# Editing a minibinder against CutA

The starting design is a helical minibinder of 86 residues, modelled against the bacterial divalent-cation tolerance protein CutA. All structures and binding effects here are predictions from computer-generated interfaces, and none has been measured.

Target sequence: MSSRKIVLAYCTFPDRETAARICEILVREGTIACANVTTPHLAIYAWQGQVHKEEESAAWLKTTTTKKAALKERIRAIHPYQNPCLIFLDICDGLPDFLKWVYVQSL

Starting binder: GKKKKLKKLREKFAKRKIKDSVKFLKLLRDGKKEELDKYAFALDYFGIRSPEDAEKMKKKIKNMSDEELAKFAKKAVKEYMEKHPR

The binder's third helix lies across the target's Thr18, Arg21, Ile78 and Pro80. Its first helix meets the stretch from target Arg76 to Gln82, while its second reaches target Ile25 and Arg28. The binder's C-terminal tail rests against the target's strand residues Tyr45, Trp47 and Glu56.

Each mutant is compared with the parent sequence, meaning the best design up to that point. Edits always refer to the binder.

## Mutant 1: Asp37Glu, Lys38Arg, Tyr45Lys

In helix 2, Asp37 packs against target Ile25 and forms a salt bridge with target Arg28, while Lys38 only grazes target Ile78. In helix 3, the binder's Tyr45 rests on target Pro80 and hydrogen bonds to its backbone.

The calculations indicate that these edits strongly disfavor complex formation. No reliable pose emerges, so there are no new contacts to inspect. Losing an aromatic ring against proline is a plausible cost, but the edits cannot be separated.

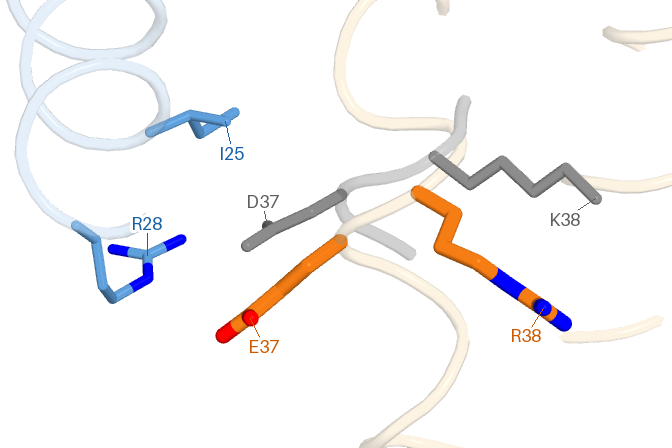
Asp37Glu and Lys38Arg, overlaid on the parent's pose near target Ile25 and Arg28, with old side chains gray, new ones orange and target residues blue. Throughout, dashed lines are the polar contacts of just the one model drawn; the discussion ignores those that don't recur across predictions.

## Mutant 2: Leu9Phe, Lys17Asn, Arg86Lys

In helix 1, Leu9 brushes target Gln82 and Lys17 hydrogen bonds to the backbone of target Ala77. The terminal Arg86 packs on target Tyr45, pairs with target Glu56, and makes backbone-to-backbone hydrogen bonds with target Gln82 and Asn83.

In predicted binding, the advantage goes to the parent sequence. The mutant cannot be placed with confidence. Asparagine may be too short to reach the backbone that lysine does, though any of the edits could be responsible.

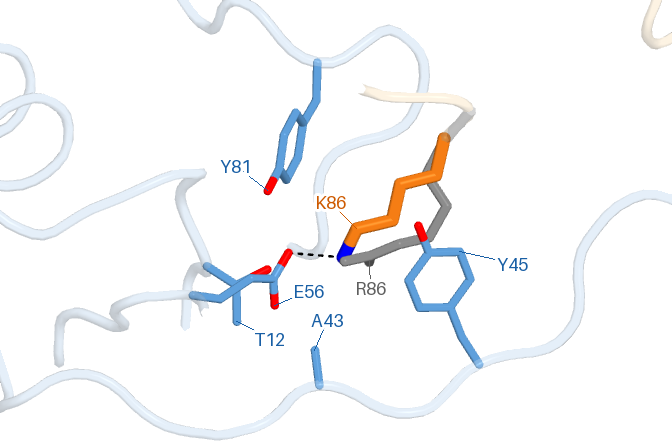
Arg86Lys with target Tyr45, Glu56 and Tyr81.

## Mutant 3: Asp44Trp

Asp44, in helix 3, hydrogen bonds to target Thr18, packs against Thr18 and Pro80, and forms a salt bridge with target Arg21. It also sits close to the like charge of target Asp15.

The Asp44Trp variant is predicted to bind less tightly than the parent sequence, and its pose is uncertain. Tryptophan removes the charge repulsion, but it is probably too bulky for a spot where a small polar group meets Thr18.

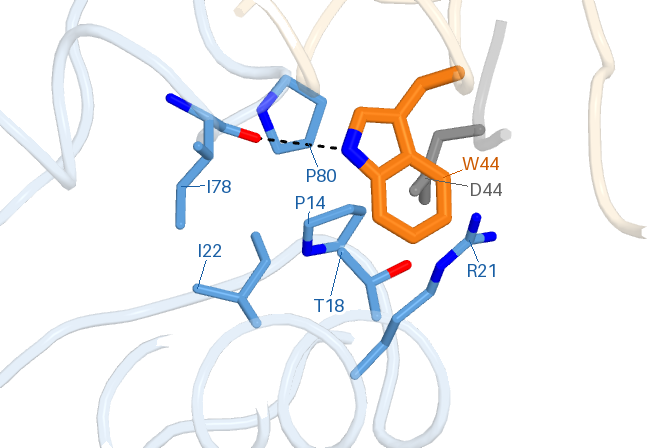
Asp44Trp among target Pro14, Thr18, Arg21 and Pro80.

## Mutant 4: Phe13Leu, Phe41Leu, Arg86Pro

Phe13, in helix 1, lies against target Tyr81 and Gln82. Phe41, in helix 3, covers target Ile78 and Pro80, and its backbone hydrogen bonds to that of Ile78. Arg86 holds the tail against target Tyr45, Glu56, Gln82 and Asn83.

For this variant, the expected strength of binding shrinks sharply, and no dependable pose is found. Both leucines offer less flat surface than the rings they replace, while proline lacks a charge and a backbone NH. Any or all of these losses could matter.

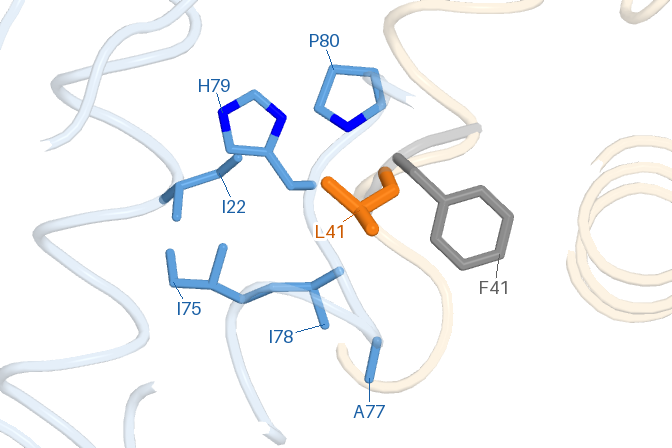
Phe41Leu, overlaid on the parent's pose beside target Ile78, His79 and Pro80.

## Mutant 5: Ala40Val, Asp44Trp, Arg86Tyr

Ala40, in helix 3, makes only glancing contact with target Arg21, Ile25 and Ile78. Asp44 bonds to target Thr18 and Arg21, and Arg86 pairs with target Glu56.

By calculation, this combination disfavors the complex, again without a trustworthy pose. Asp44Trp is already unfavorable alone, so we learn little about the other edits beyond their failure to rescue it.

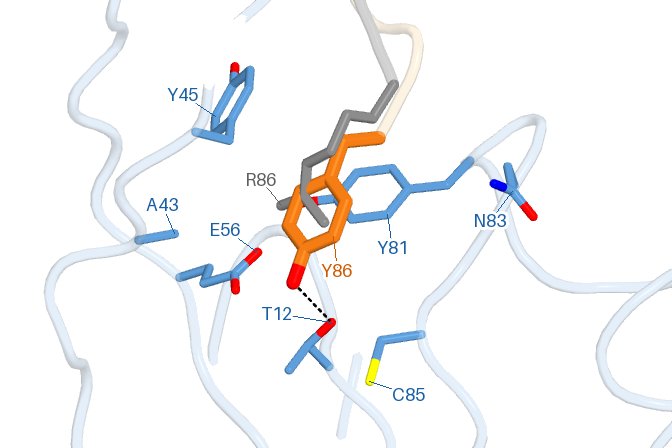
Arg86Tyr near target Tyr45, Glu56, Tyr81 and Asn83.

## Mutant 6: Phe41Leu

This time Phe41, which lies over target Ile78 and Pro80, is edited alone.

Against the parent sequence, Phe41Leu comes off worse in predicted binding, and its placement is unresolved. Leucine is still hydrophobic and keeps the same backbone groups, so the likely loss is the broad ring spanning Ile78 and Pro80. This may explain part of the result for mutant 4.

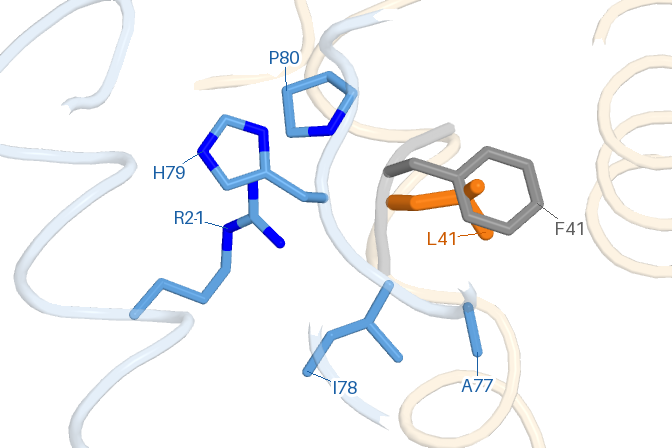
Phe41Leu beside target Ala77, Ile78, His79 and Pro80.

## Mutant 7: Leu43Phe

Leu43, in helix 3, packs against target Arg21.

The modelled complex with Leu43Phe is much tighter than the parent's. Phe43 still contacts Arg21, and the binder's Ala40 now packs on target Ile78. An aromatic face suits arginine, whose flat, positive guanidinium group can stack on a ring, and that may account for the gain. Leu43Phe is carried forward.

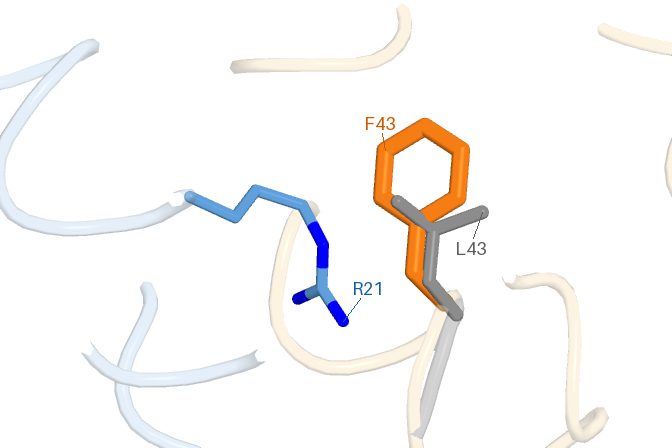
Leu43Phe next to target Arg21.

## Mutant 8: Asp44Thr

Asp44 still has its hydrogen bond to target Thr18 and its salt bridge with target Arg21, along with its uncomfortable closeness to target Asp15.

With Asp44Thr, the predicted strength of binding grows. Threonine keeps the Thr18 hydrogen bond and the Pro80 packing, while both the salt bridge and the repulsion disappear. Elsewhere, binder Arg86 gains a salt bridge to target Glu54, though binder Ala40 and His84 lose their packing on target Ile78 and Tyr81, respectively.

A compact, neutral hydrogen-bonding group seems to suit this spot better than an acid. Asp44Thr joins the parent sequence.

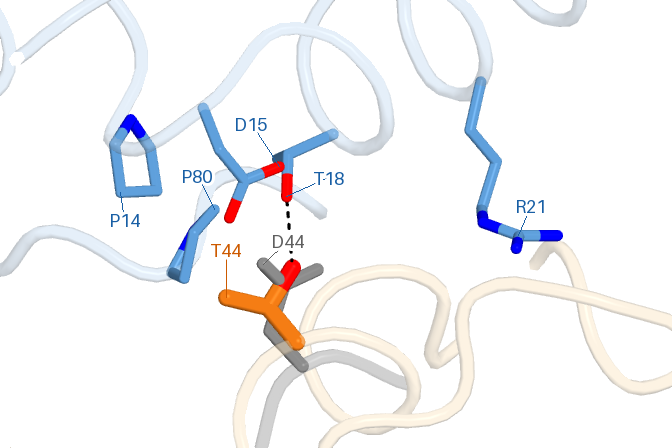
Asp44Thr among target Asp15, Thr18, Arg21 and Pro80.

## Mutant 9: Arg49Met

Arg49, in the loop after helix 3, forms a salt bridge with target Glu17 in the current parent.

The calculations indicate that Arg49Met heavily disfavors complex formation. Methionine still touches Glu17 but cannot pair with its charge, and binder Arg16 ends up near the like-charged target Arg76. The acidic patch of target Asp15 and Glu17 probably needs a positive partner.

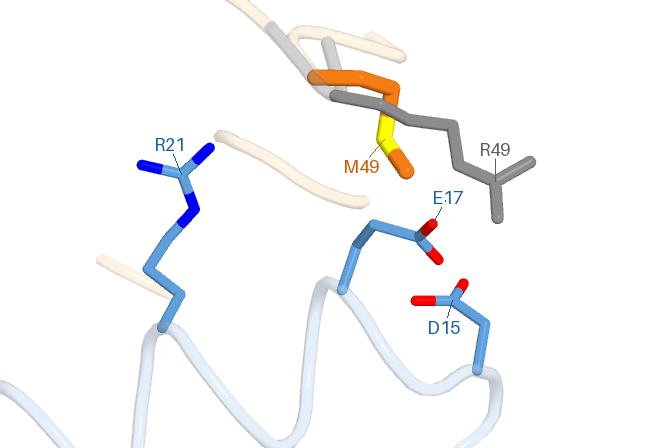
Arg49Met near target Asp15, Glu17 and Arg21.

## Mutant 10: Thr44Asn

Thr44 hydrogen bonds to target Thr18 and sits against target Pro80.

Between Thr44Asn and the parent sequence, predicted binding favors the parent. Yet asparagine keeps both contacts and adds packing on Thr18, and binder His84 returns to target Tyr81. The contacts do not explain the loss. Since asparagine is also neutral and polar, threonine's compact, branched shape may be part of its advantage.

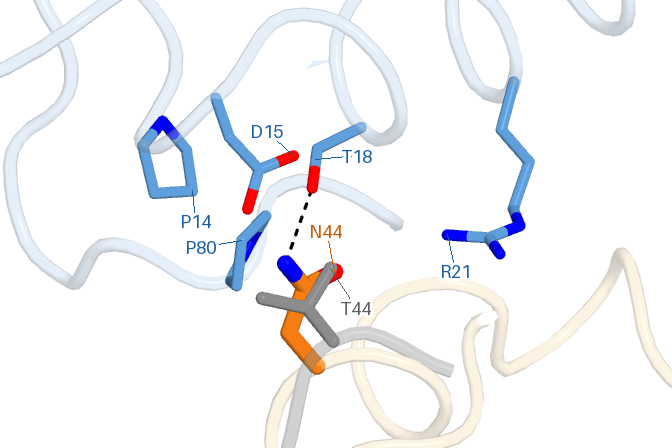
Thr44Asn with target Asp15, Thr18 and Pro80.

## Mutant 11: Arg86Lys

Arg86 now forms salt bridges with target Glu54 and Glu56, packs on target Tyr45, and bonds through its backbone to target Gln82 and Asn83.

The Arg86Lys variant is expected to bind about as tightly as the parent sequence. Lysine gives up Glu54, keeps the rest and adds packing on target Tyr81. Either long, positive side chain appears to serve, which suggests that the helix 1 edits were the trouble in mutant 2, although the parent differed then. Arg86 stays.

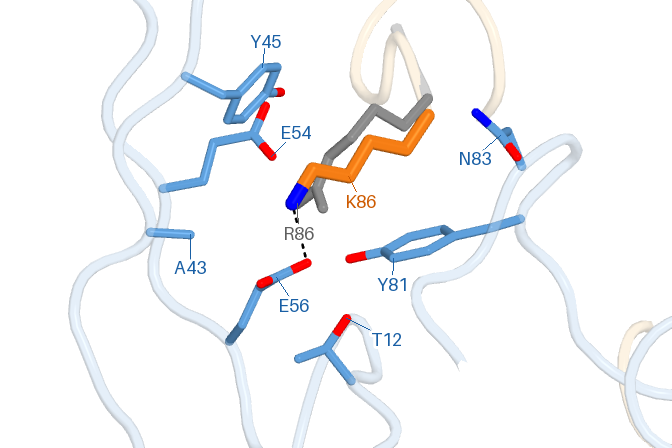
Arg86Lys among target Tyr45, Glu54, Glu56 and Tyr81.

## Mutant 12: Asp37Phe

Asp37 touches target Ile25 while pairing with target Arg28.

For Asp37Phe, computed binding strength falls steeply, and no convincing pose remains. A ring might seem a good match for isoleucine and arginine, but it removes the salt bridge and adds bulk. The position probably prefers a short acid. The longer glutamate in mutant 1 also fared badly, though alongside other edits.

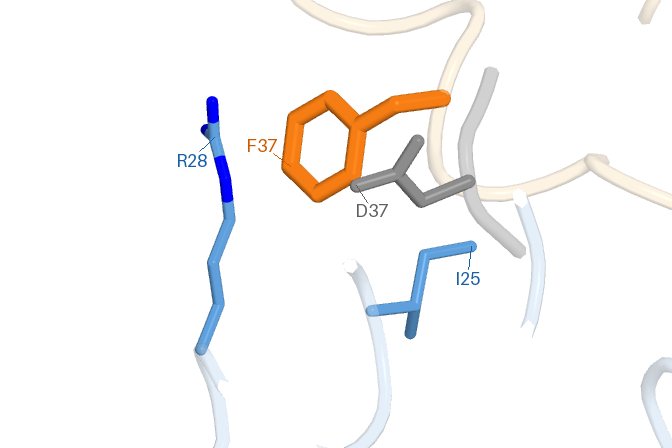
Asp37Phe near target Ile25 and Arg28.

## Mutant 13: Ala40Met

The methyl group of Ala40 lies just within reach of target Arg21, Ile25 and Ile78.

According to the calculations, Ala40Met strongly disfavors the complex. Methionine does pack against Arg21 and Ile25, so the added contact brings no net benefit. One possibility is that a longer side chain keeps helix 3 from settling closely against the target.

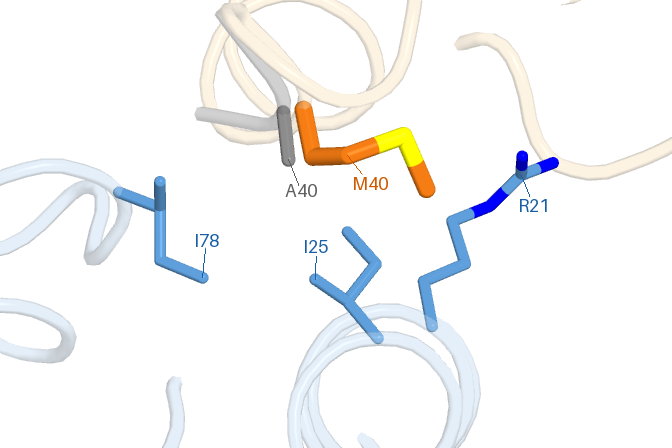
Ala40Met among target Arg21, Ile25 and Ile78.

## Mutant 14: Ala40Leu

Here a branched side chain replaces Ala40, with its light touch on target Arg21, Ile25 and Ile78.

In predicted binding, the parent sequence has a wide advantage. Leucine packs on target Arg21, Ile22, Ile25 and Ile78, which looks attractive on paper. Taken with methionine, however, the result suggests that there is little room here and that these contacts reflect crowding.

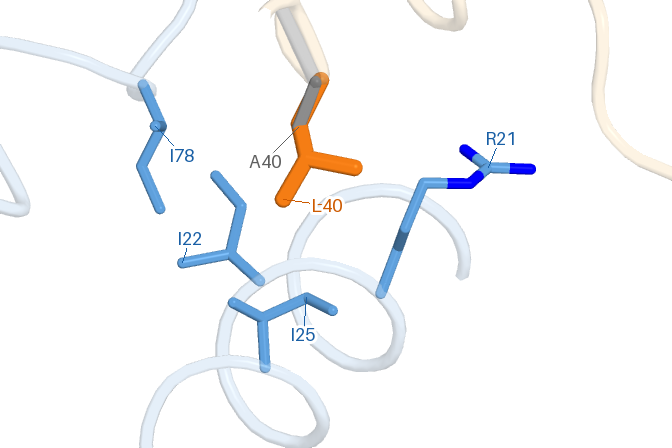
Ala40Leu among target Arg21, Ile22, Ile25 and Ile78.

## Mutant 15: Phe41Val, Tyr45Val, Arg86Gly

The binder's Phe41 and Tyr45 both lie against target Pro80, with Phe41 also on target Ile78. Arg86 ties the tail to target Glu54, Glu56 and the Gln82–Asn83 backbone.

This variant is predicted to bind far less tightly than the parent sequence. Val41 retains only packing on Ile78, Val45 makes no lasting contact, and Gly86 hardly reaches the target.

The whole pose also moves. Binder Arg10 leaves target Gln82, Phe13 trades target Tyr81 for Glu73 and Arg76, and Leu9 meets target Arg76. Removing several anchors together probably lets the binder slide, but their individual shares are unknown.

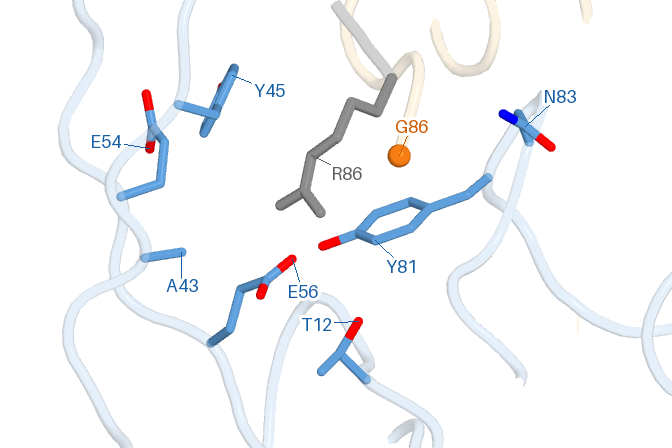
Arg86Gly near target Tyr45, Glu54, Glu56 and Asn83.

## Mutant 16: Lys17Arg, Lys58Tyr, Tyr80Phe

In the current parent, Lys17 only skims target Arg76, Ala77 and His79. Lys58, in helix 4, has no consistent contact with the target. Tyr80, in helix 5, packs on target Pro80.

For this variant, the modelled strength of binding grows. Arg17 hydrogen bonds to the backbone of target Arg76, Ala77 and His79, while Tyr58 stays out of contact. Phe80 packs against target Pro14, Pro80 and Tyr81, and binder His84 regains target Tyr81.

Arginine's spread of donors suits the carbonyls exposed at the end of a helix, and dropping the tyrosine hydroxyl may let the ring settle between nonpolar neighbors. Neither edit is tested alone, so the credit cannot be divided. All three are carried forward.

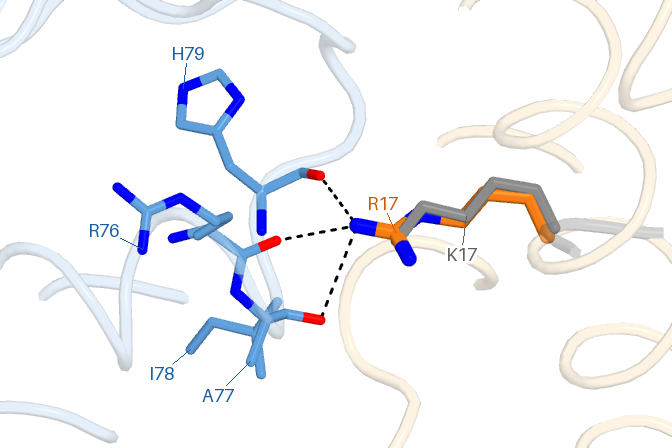
Lys17Arg beside target Arg76, Ala77 and His79.

## Mutant 17: Arg17Tyr

Arg17 reaches from helix 1 to the backbone of target Arg76, Ala77 and His79.

The calculations indicate that Arg17Tyr greatly disfavors complex formation. Tyrosine still hydrogen bonds to the backbone of Arg76 and His79, but loses Ala77. A neutral hydroxyl is probably a poor substitute for a positive guanidinium group at this helix end, so Arg17 remains.

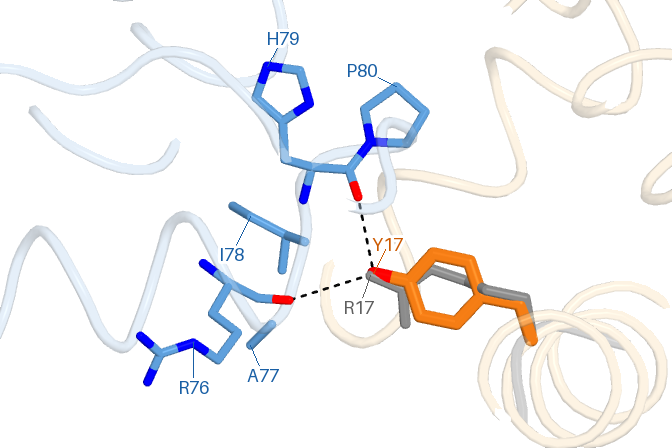
Arg17Tyr near target Arg76, Ala77, His79 and Pro80.

## The final design and what CutA favors

The best design overall is mutant 16, which carries Lys17Arg, Leu43Phe, Asp44Thr, Lys58Tyr and Tyr80Phe. It is predicted to bind far better than the starting design, and its interface is modelled with confidence.

Final binder: GKKKKLKKLREKFAKRRIKDSVKFLKLLRDGKKEELDKYAFAFTYFGIRSPEDAEKMYKKIKNMSDEELAKFAKKAVKEFMEKHPR

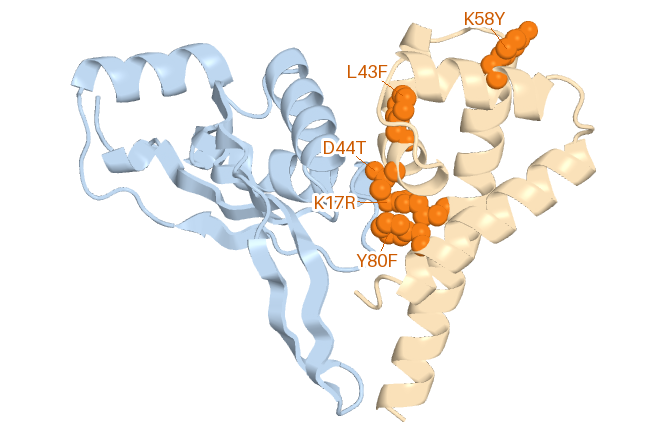
The final complex, with the target pale blue, the binder pale orange and the side chains that differ from the start shown as orange spheres.

The predictions favor aromatic rings around the target's Ile78, Pro80 and Tyr81, supplied by binder Phe13, Phe41, Tyr45 and Phe80. Of these, only Phe41 is tested alone. They also favor phenylalanine at binder position 43 against target Arg21, threonine at 44 beside target Thr18, and a small alanine at 40.

Around that center, the predictions favor Asp37 opposite target Arg28 and Arg17 against the backbone of target Arg76, Ala77 and His79. Arg49 is preferred near target Glu17, although the final model shows packing there without a salt bridge. At position 86, either arginine or lysine can meet target Glu56 while the tail's backbone bonds to target Gln82 and Asn83.

The edits to avoid, by these predictions, are adding bulk at binder positions 40 or 44, shrinking the ring at 41, and swapping the charged residues at 17, 37 or 49 for large neutral ones. Extra contact with this surface does not by itself improve predicted binding.